Student: Which residue stands out at this site on the Fusobacterium DUF4367 domain-containing protein?

Tutor: An aspartate on one of its strands, amid other acidic residues, which pairs with arginines of the starting nanobody. All structures and outcomes here are model predictions, plausible but untested.

Student: Here is the target: MSLLCLAIIACGKKEKAKQEIAETTNVTQEQNVEVPNPFVEVKTLDEASKIAGFTLEVPVTYEDYKKQVIQAIENDMIEVIYLEEESGYEGLRIRKAKGTDDISGDYNEYKNVETMKVGDYDVTEKGDEGNIFIVTWTDGTYSYAIDTDRAELSKEDVANLISNIK

And the starting nanobody: QVQLVESGGGLVQAGGSLRLSCAASGITGNIRTMAWYRQDPGKQRALVARITDFGYAVYDDSVKGRFTISRDNAKNTVHLQMNSLKPEDTAVYYCNARTRGPRAEYWGQGTQVTVSS

Computed backbone of the complex, before any changes:
């Protein structure tokens, strides 16, 4: 979304900045993707923090999804993806970015949308039929998101995850 | 309505190359994985290669080093570059796409690949 928002900005003023963002496809990725990806893959969260300009603390693994893929967008976002290496299936991903906007990147409509207190945060959970797919919150300076694929999250699982994400 | 359309199959001599393509249309939301499967007569479809939306790819051992999967996320298109083809690569190849959730899986109609000796 952040890159798309910049790309949508009127052409008269920051078209060159949008082109520079596209040219900063300094994304180092193991590339089987034929279009530019704004994320740069790194091996560690320390490396990601140098790119993004802030830190992210997350669990080392999540259930059987033991491989972390760590990606960052310069001055914008850190994303950690938990996957099962042999199948390539994702369990979930965690994002942190500057600001207070929803950074999940998911614009689907969900039947269940709840906002509740978890610790000091107002946390929004989105899903359907008893499944939690999207979790978002902010600490006032940074926005966070959890986006599930194959992992099944209970409310207790979400609370535990949030307590380990900083 | 969702539609996956394969192309690029055909007849090729051993040692040759083919490039399969598959375009997905009608899918709302992010396609998390795209993949190629093959099917031999009387058998279940078997994974050949799978690629995530962030470019992580997995391959069946029999095709590693010879086949390369890639995707174009803007067009929801996946490709399989098949090099150094062998007669045992002969099969019907199916495109597969998955969105989030337990049952959001879609299949193409299949394209025949035949590798002659």
């Amino acid at each position: 979304m952040s890159l798309l928002c910049l790309a949508i900005i009127a052409c008269g003023k920051k078209e060159k900045a949008k082109q520079e963002i596209a040219e900063t496809t300094n994304v180092t990725q193991e590339q089987n993707v034929e279009v530019p990806n704004p994320f740069v893959e790194v091996k560690t969260l320390d490396e990601a923090s140098k790119i993004a300009g802030f830190t992210l603390e997350v669990p080392v693994t999540y259930e059987d999804y033991k491989k972390q893929v760590i990606q960052a967008i310069e001055n914008d976002m850190i994303e950690v993806i938990y996957l099962e290496e042999e199948s390539g299936y994702e369990g979930l991903r965690i994002r942190k970015a500057k600001g207070t906007d929803d950074i999940s990147g998911d614009y689907n409509e969900y039947k269940n949308v709840e906002t509740m207190k978890v610790g000091d945060y107002d946390v929004t959970e989105k899903g359907d039929e008893g499944n939690i797919f999207i979790v978002t919150w902010t600490d006032g300076t940074y926005s966070y998101a959890i986006d599930t694929d194959r992992a099944e999250l209970s409310k207790e699982d979400v609370a535990n995850l949030i307590s380990n994400i900083k | 309505q969702v539609q996956l359309v394969e192309s690029g199959g055909g007849l090729v001599q051993a040692g040759g190359s083919l490039r399969l393509s598959c375009a997905a249309s009608g899918i709302t939301g992010n396609i998390r994985t795209m993949a190629w499967y093959r099917q031999d007569p009387g058998k279940q479809r078997a994974l050949v290669a799978r690629i995530t939306d962030f470019g992580y790819a997995v391959y069946d051992d029999s095709v590693k080093g010879r086949f390369t999967i890639s995707r174009d996320n803007a067009k929801n298109t996946v490709h399989l570059q098949m090099n150094s083809l062998k007669p045992e690569d002969t099969a019907v190849y199916y495109c597969n796409a998955r969105t989030r959730g337990p049952r959001a899986e879609y299949w193409g109609q299949g394209t025949q690949v035949t590798v002659s000796s």

How do they meet?

Tutor: Numbering runs sequentially along each chain, without an antibody scheme. That aspartate is D147, reached by binder R32 in CDR1 and R100 in CDR3. In CDR2, binder F54 rests on a hydrophobic patch of target V69, I81 and L83.

Student: What does the first step, T33D/T52L, do?

Tutor: Computed binding is essentially unchanged, so the start remains the running best. In CDR1, position 33 goes from no steady contact to grazing target Y89. In CDR2, L52 leans on target L83, whereas threonine only brushed G88. The pose shifts and binder F54 loses L83, so gains and losses may cancel.

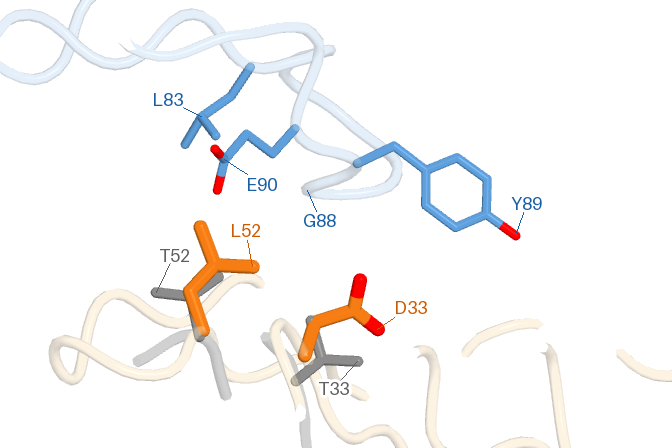
T52L and T33D near target L83, G88 and Y89, with old side chains gray, new ones orange and target residues blue. Only one of the repeated predictions is pictured each time, with dashes for its possible hydrogen bonds; a bond that most other predictions lack is treated as absent in the text.

Student: What about F54L/V58N, both in CDR2?

Tutor: Computed binding goes down sharply, and the nanobody sits differently. L54 leaves the hydrophobic patch for target F39, M77 and R95, while position 58 trades target S87 for a faint touch on N37. Leucine may cover the patch less well than a broad ring.

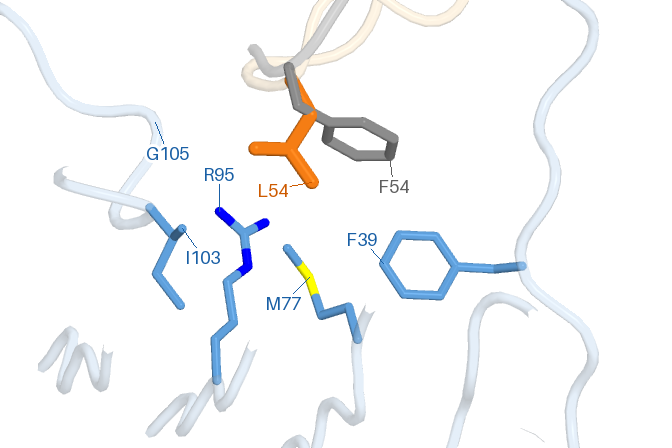
F54L by target F39, M77 and R95, with the old binder laid onto the new pose.

Student: And Y56R/R100L?

Tutor: It is computed to be very unfavorable, with no reliable placement of the binder. Y56 in CDR2 lay against target K67, L83 and G88, and R100 formed salt bridges with D106 and D147. Leucine cannot pair with those acids, and arginine may be repelled by K67.

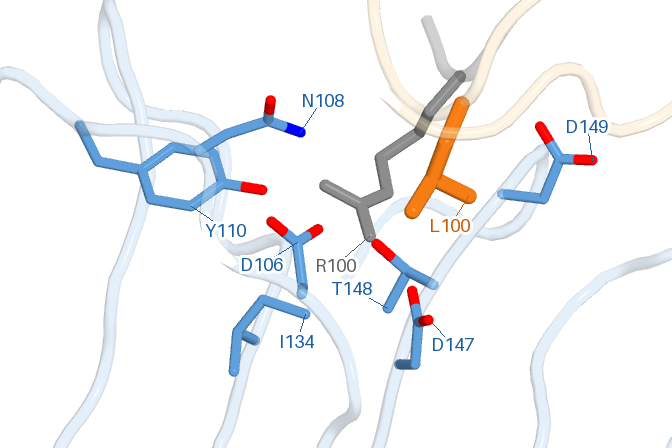
R100L near target D106, Y110 and D147, with the variant laid onto the earlier pose.

Student: How does F54L/V58K fare?

Tutor: Computed binding goes down steeply, and the model settles on no arrangement. The ring on the hydrophobic patch is gone, and a long, charged lysine replaces the compact valine beside target S87. Either could be responsible.

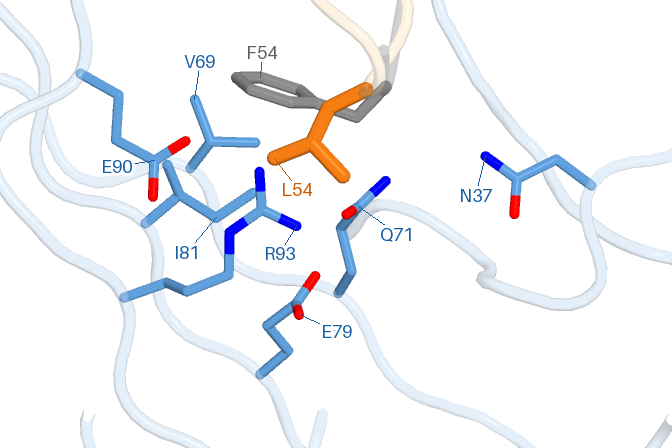
F54L near target V69 and I81, with the variant laid onto the earlier pose.

Student: Next is R98F/R100K/E105D, all in CDR3.

Tutor: Computed binding goes up, making this the running best. R98 sat near target R150, positive against positive, whereas F98 nestles against D149 and R150. K100 keeps the salt bridges to target D106 and D147 and adds D149, though the hydrogen bond to Y110 goes. D105 newly skims R150, and the shifted pose brings binder R103 onto target F133 and T148. Relieved repulsion is a plausible reason, but no swap is tested alone.

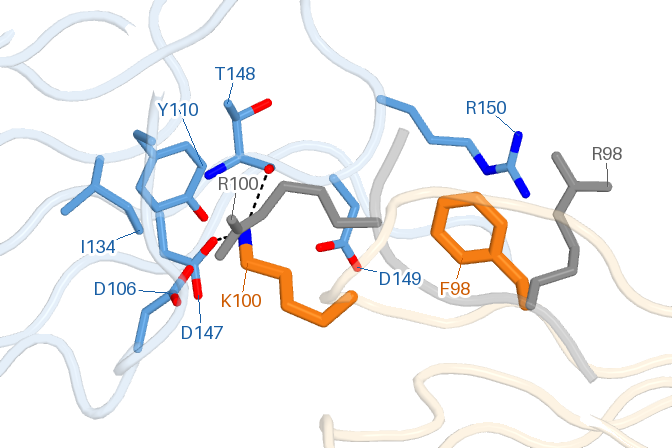
R100K and R98F with target D106, D147, D149 and R150.

Student: From there, D53Y/V58H?

Tutor: The pair is computed to be strongly unfavorable, and the pose becomes uncertain. D53 in CDR2 sat near the like-charged target E90 but formed a salt bridge with R93, which tyrosine cannot replace. Histidine may also fit poorly where valine met target S87 and G88.

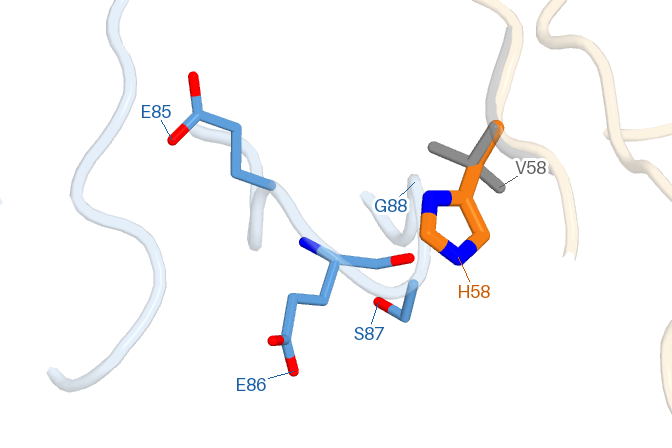
V58H near target S87 and G88, with the variant laid onto the earlier pose.

Student: What happens with F54L/R103Y?

Tutor: Computed binding goes far down, leaving no trustworthy pose. Besides its ring at 54, the binder gives up R103, which lay on target F133, paired with D147 and hydrogen-bonded to the T148 backbone. Tyrosine offers a flat surface but no positive charge.

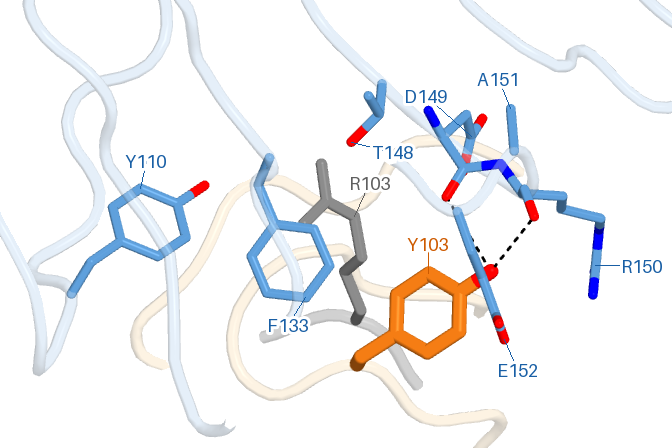
R103Y near target F133, T148 and D149.

Student: And R50K/D105L?

Tutor: That is computed to be highly unfavorable, with the binder's position unresolved. R50 in CDR2 hydrogen-bonded to target Y89 and the S87 backbone, and lysine may lack the geometry to do both. D105 only grazed target R150, though leucine also removes a complementary charge there.

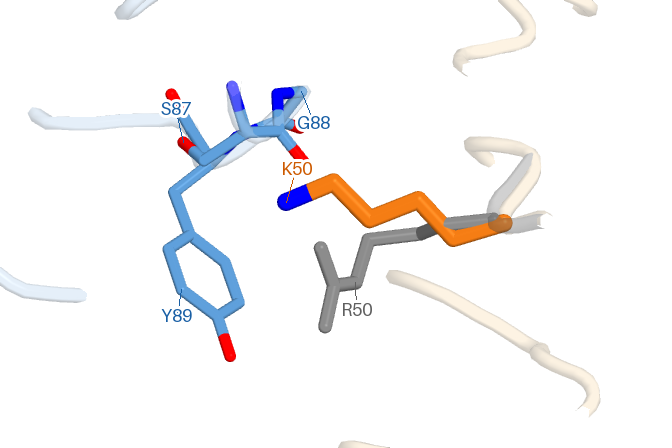
R50K near target S87, G88 and Y89, with the variant laid onto the earlier pose.

Student: What of T33D/K100Y/R103V?

Tutor: Computed binding goes down a long way. Where threonine brushed target G88, D33 forms a salt bridge with R150. But Y100 exchanges lysine's salt bridges for contact with target I134, D147 and D149, including a hydrogen bond, and V103 holds no steady contact. Stripping positive charge from a loop facing acids probably outweighs the gain.

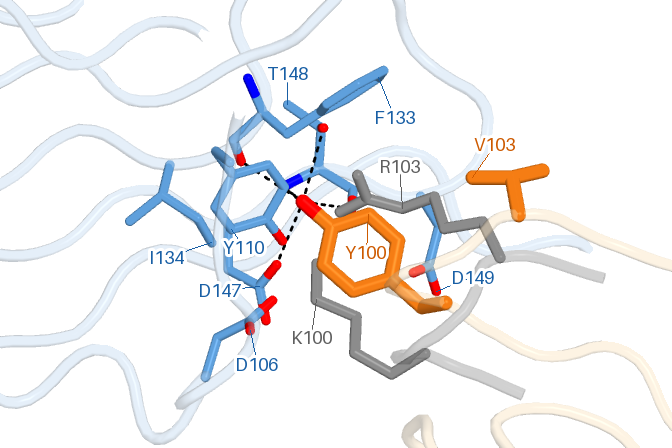
K100Y and R103V with target D106, F133, I134 and D147.

Student: How about R32Y/R103M?

Tutor: It is computed to be very unfavorable, and no dependable complex emerges. R32 paired with target E90, D147 and D149, and R103 with D147. Both replacements are neutral, which likely leaves those acids short of partners.

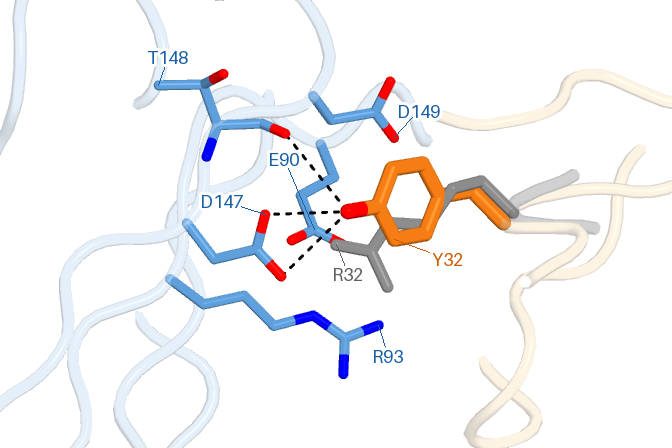
R32Y near target E90, R93, D147 and D149.

Student: And T33D/G101A?

Tutor: This is computed to be favorable and becomes the running best. D33 again leaves target G88 for a salt bridge with R150. In CDR3, G101 barely reached target N108, while alanine's methyl tucks against Y110 and F133. The pose shifts, costing binder R50 and Y56 their hydrogen bonds to target Y89 and E85, respectively. T33D brought no overall gain in its earlier combinations, so its partners seem to matter.

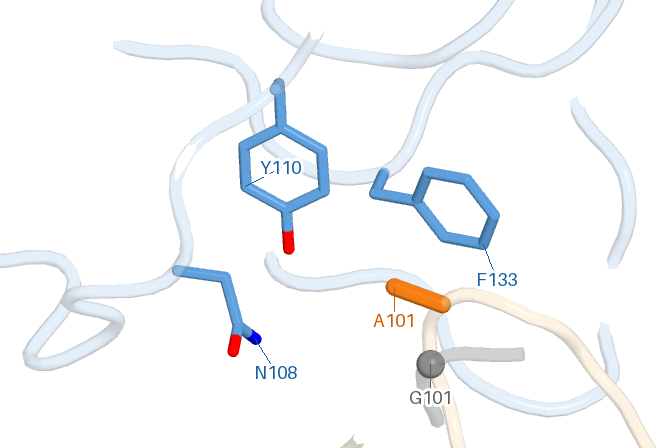
G101A by target N108, Y110 and F133, with the old binder laid onto the new pose.

Student: Building on that, R32W/T52S/V58H?

Tutor: Computed binding goes down heavily, without a credible pose. Tryptophan cannot reproduce R32's salt bridges, my main suspect. But T52's light touch on target L83 and G88 and V58's contact with G88 are altered too.

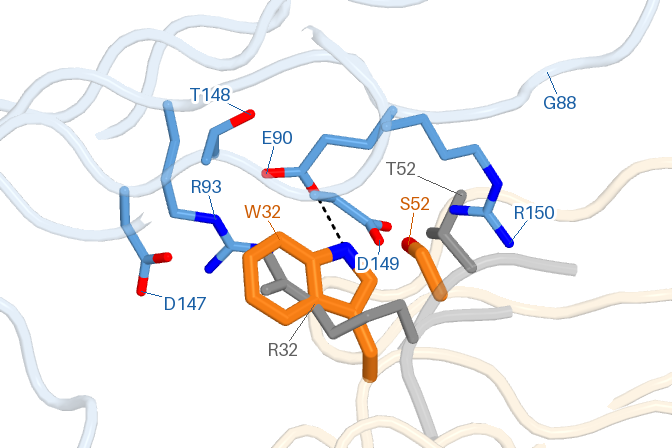
R32W and T52S near target G88, E90, D147 and D149.

Student: What does N30F/F54L do?

Tutor: It is computed to be deeply unfavorable. In CDR1, F30 presses on target N108, which asparagine only skimmed. L54 abandons the hydrophobic patch for target G105 and Y107, and binder R32 loses its salt bridge to E90. This fits the idea that F54 anchors the pose.

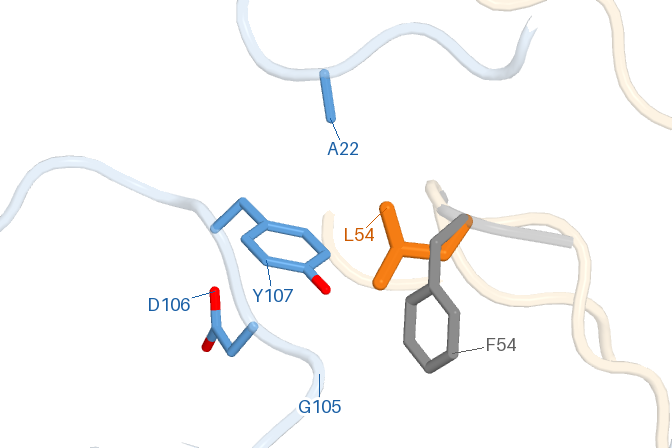
F54L by target G105 and Y107, with the old binder laid onto the new pose.

Student: And R50N/I51P/R103Q?

Tutor: Computed binding goes down drastically, in a different pose. N50 gives up target S87, G88 and Y89 and merely brushes E90 and D149. R103 had lain against target F133 and E152, hydrogen-bonding to N131, T148 and the backbone of D149 and A151; glutamine bonds only to the R150 backbone. Position 51 has no steady contact either way, though proline could distort CDR2.

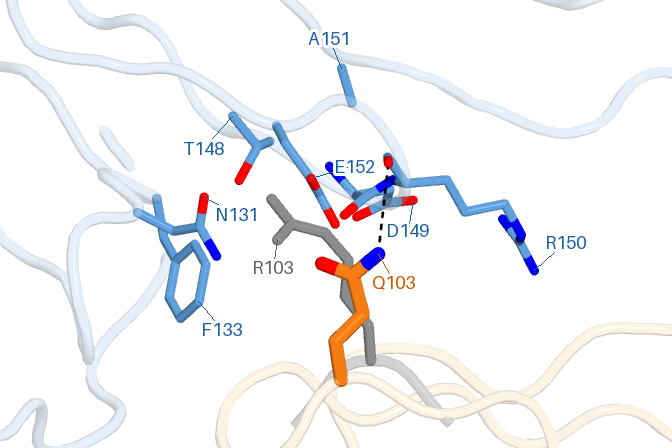
R103Q among target N131, F133, T148 and R150.

Student: How about V58N/R103W?

Tutor: The combination is computed to be strongly unfavorable. N58 moves from target G88 to S87 and hydrogen-bonds to the E86 backbone. W103 covers target F133 and D149 but loses arginine's hydrogen bonds, and binder A101 slips off F133. Bulk apparently cannot replace that polar network.

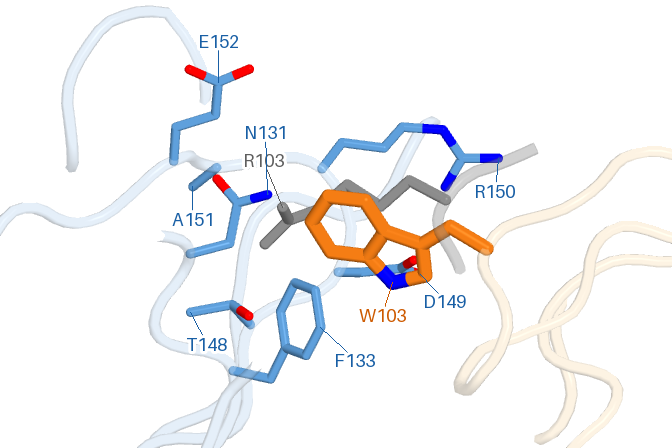
R103W among target N131, F133, T148 and D149.

Student: And D33E/R103Q?

Tutor: Computed binding goes down sharply. The longer E33 keeps the salt bridge to target R150 and reaches Y89 and the E90 backbone, but approaches the like-charged D149. Q103 retains only a hydrogen bond to the D149 backbone, and binder A101 again loses target F133.

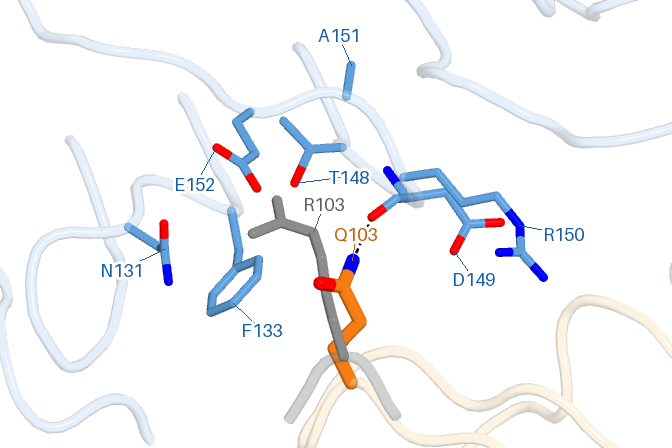
R103Q among target F133, T148, D149 and E152.

Student: Which design is best overall?

Tutor: The one carrying T33D/R98F/R100K/G101A/E105D. Its computed binding is far above the start's, and its predicted interface is confident.

Its sequence is: QVQLVESGGGLVQAGGSLRLSCAASGITGNIRDMAWYRQDPGKQRALVARITDFGYAVYDDSVKGRFTISRDNAKNTVHLQMNSLKPEDTAVYYCNAFTKAPRADYWGQGTQVTVSS

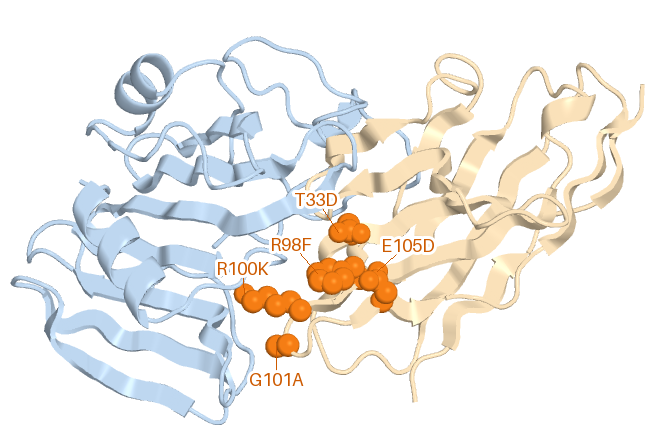
The final complex, with the target pale blue, the binder pale orange and changed side chains as orange spheres.

Student: So what does this target want?

Tutor: The predictions favor positive side chains at binder positions 32 and 100, facing the acids around target D147, and arginine at 103 for its hydrogen bonds beside F133. Near target R150, they favor aspartate at 33 and phenylalanine at 98 in place of a positive charge. A small alanine at 101 suits target Y110 and F133.

In CDR2, they favor keeping F54 on the hydrophobic patch, Y56 against target K67 and L83, D53 opposite R93, and R50 and V58 along the S87 to Y89 stretch. They argue against neutralizing 32, 100 or 103, putting leucine at 54, or making 58 polar. Every swap came with others, so each preference is an inference from combinations.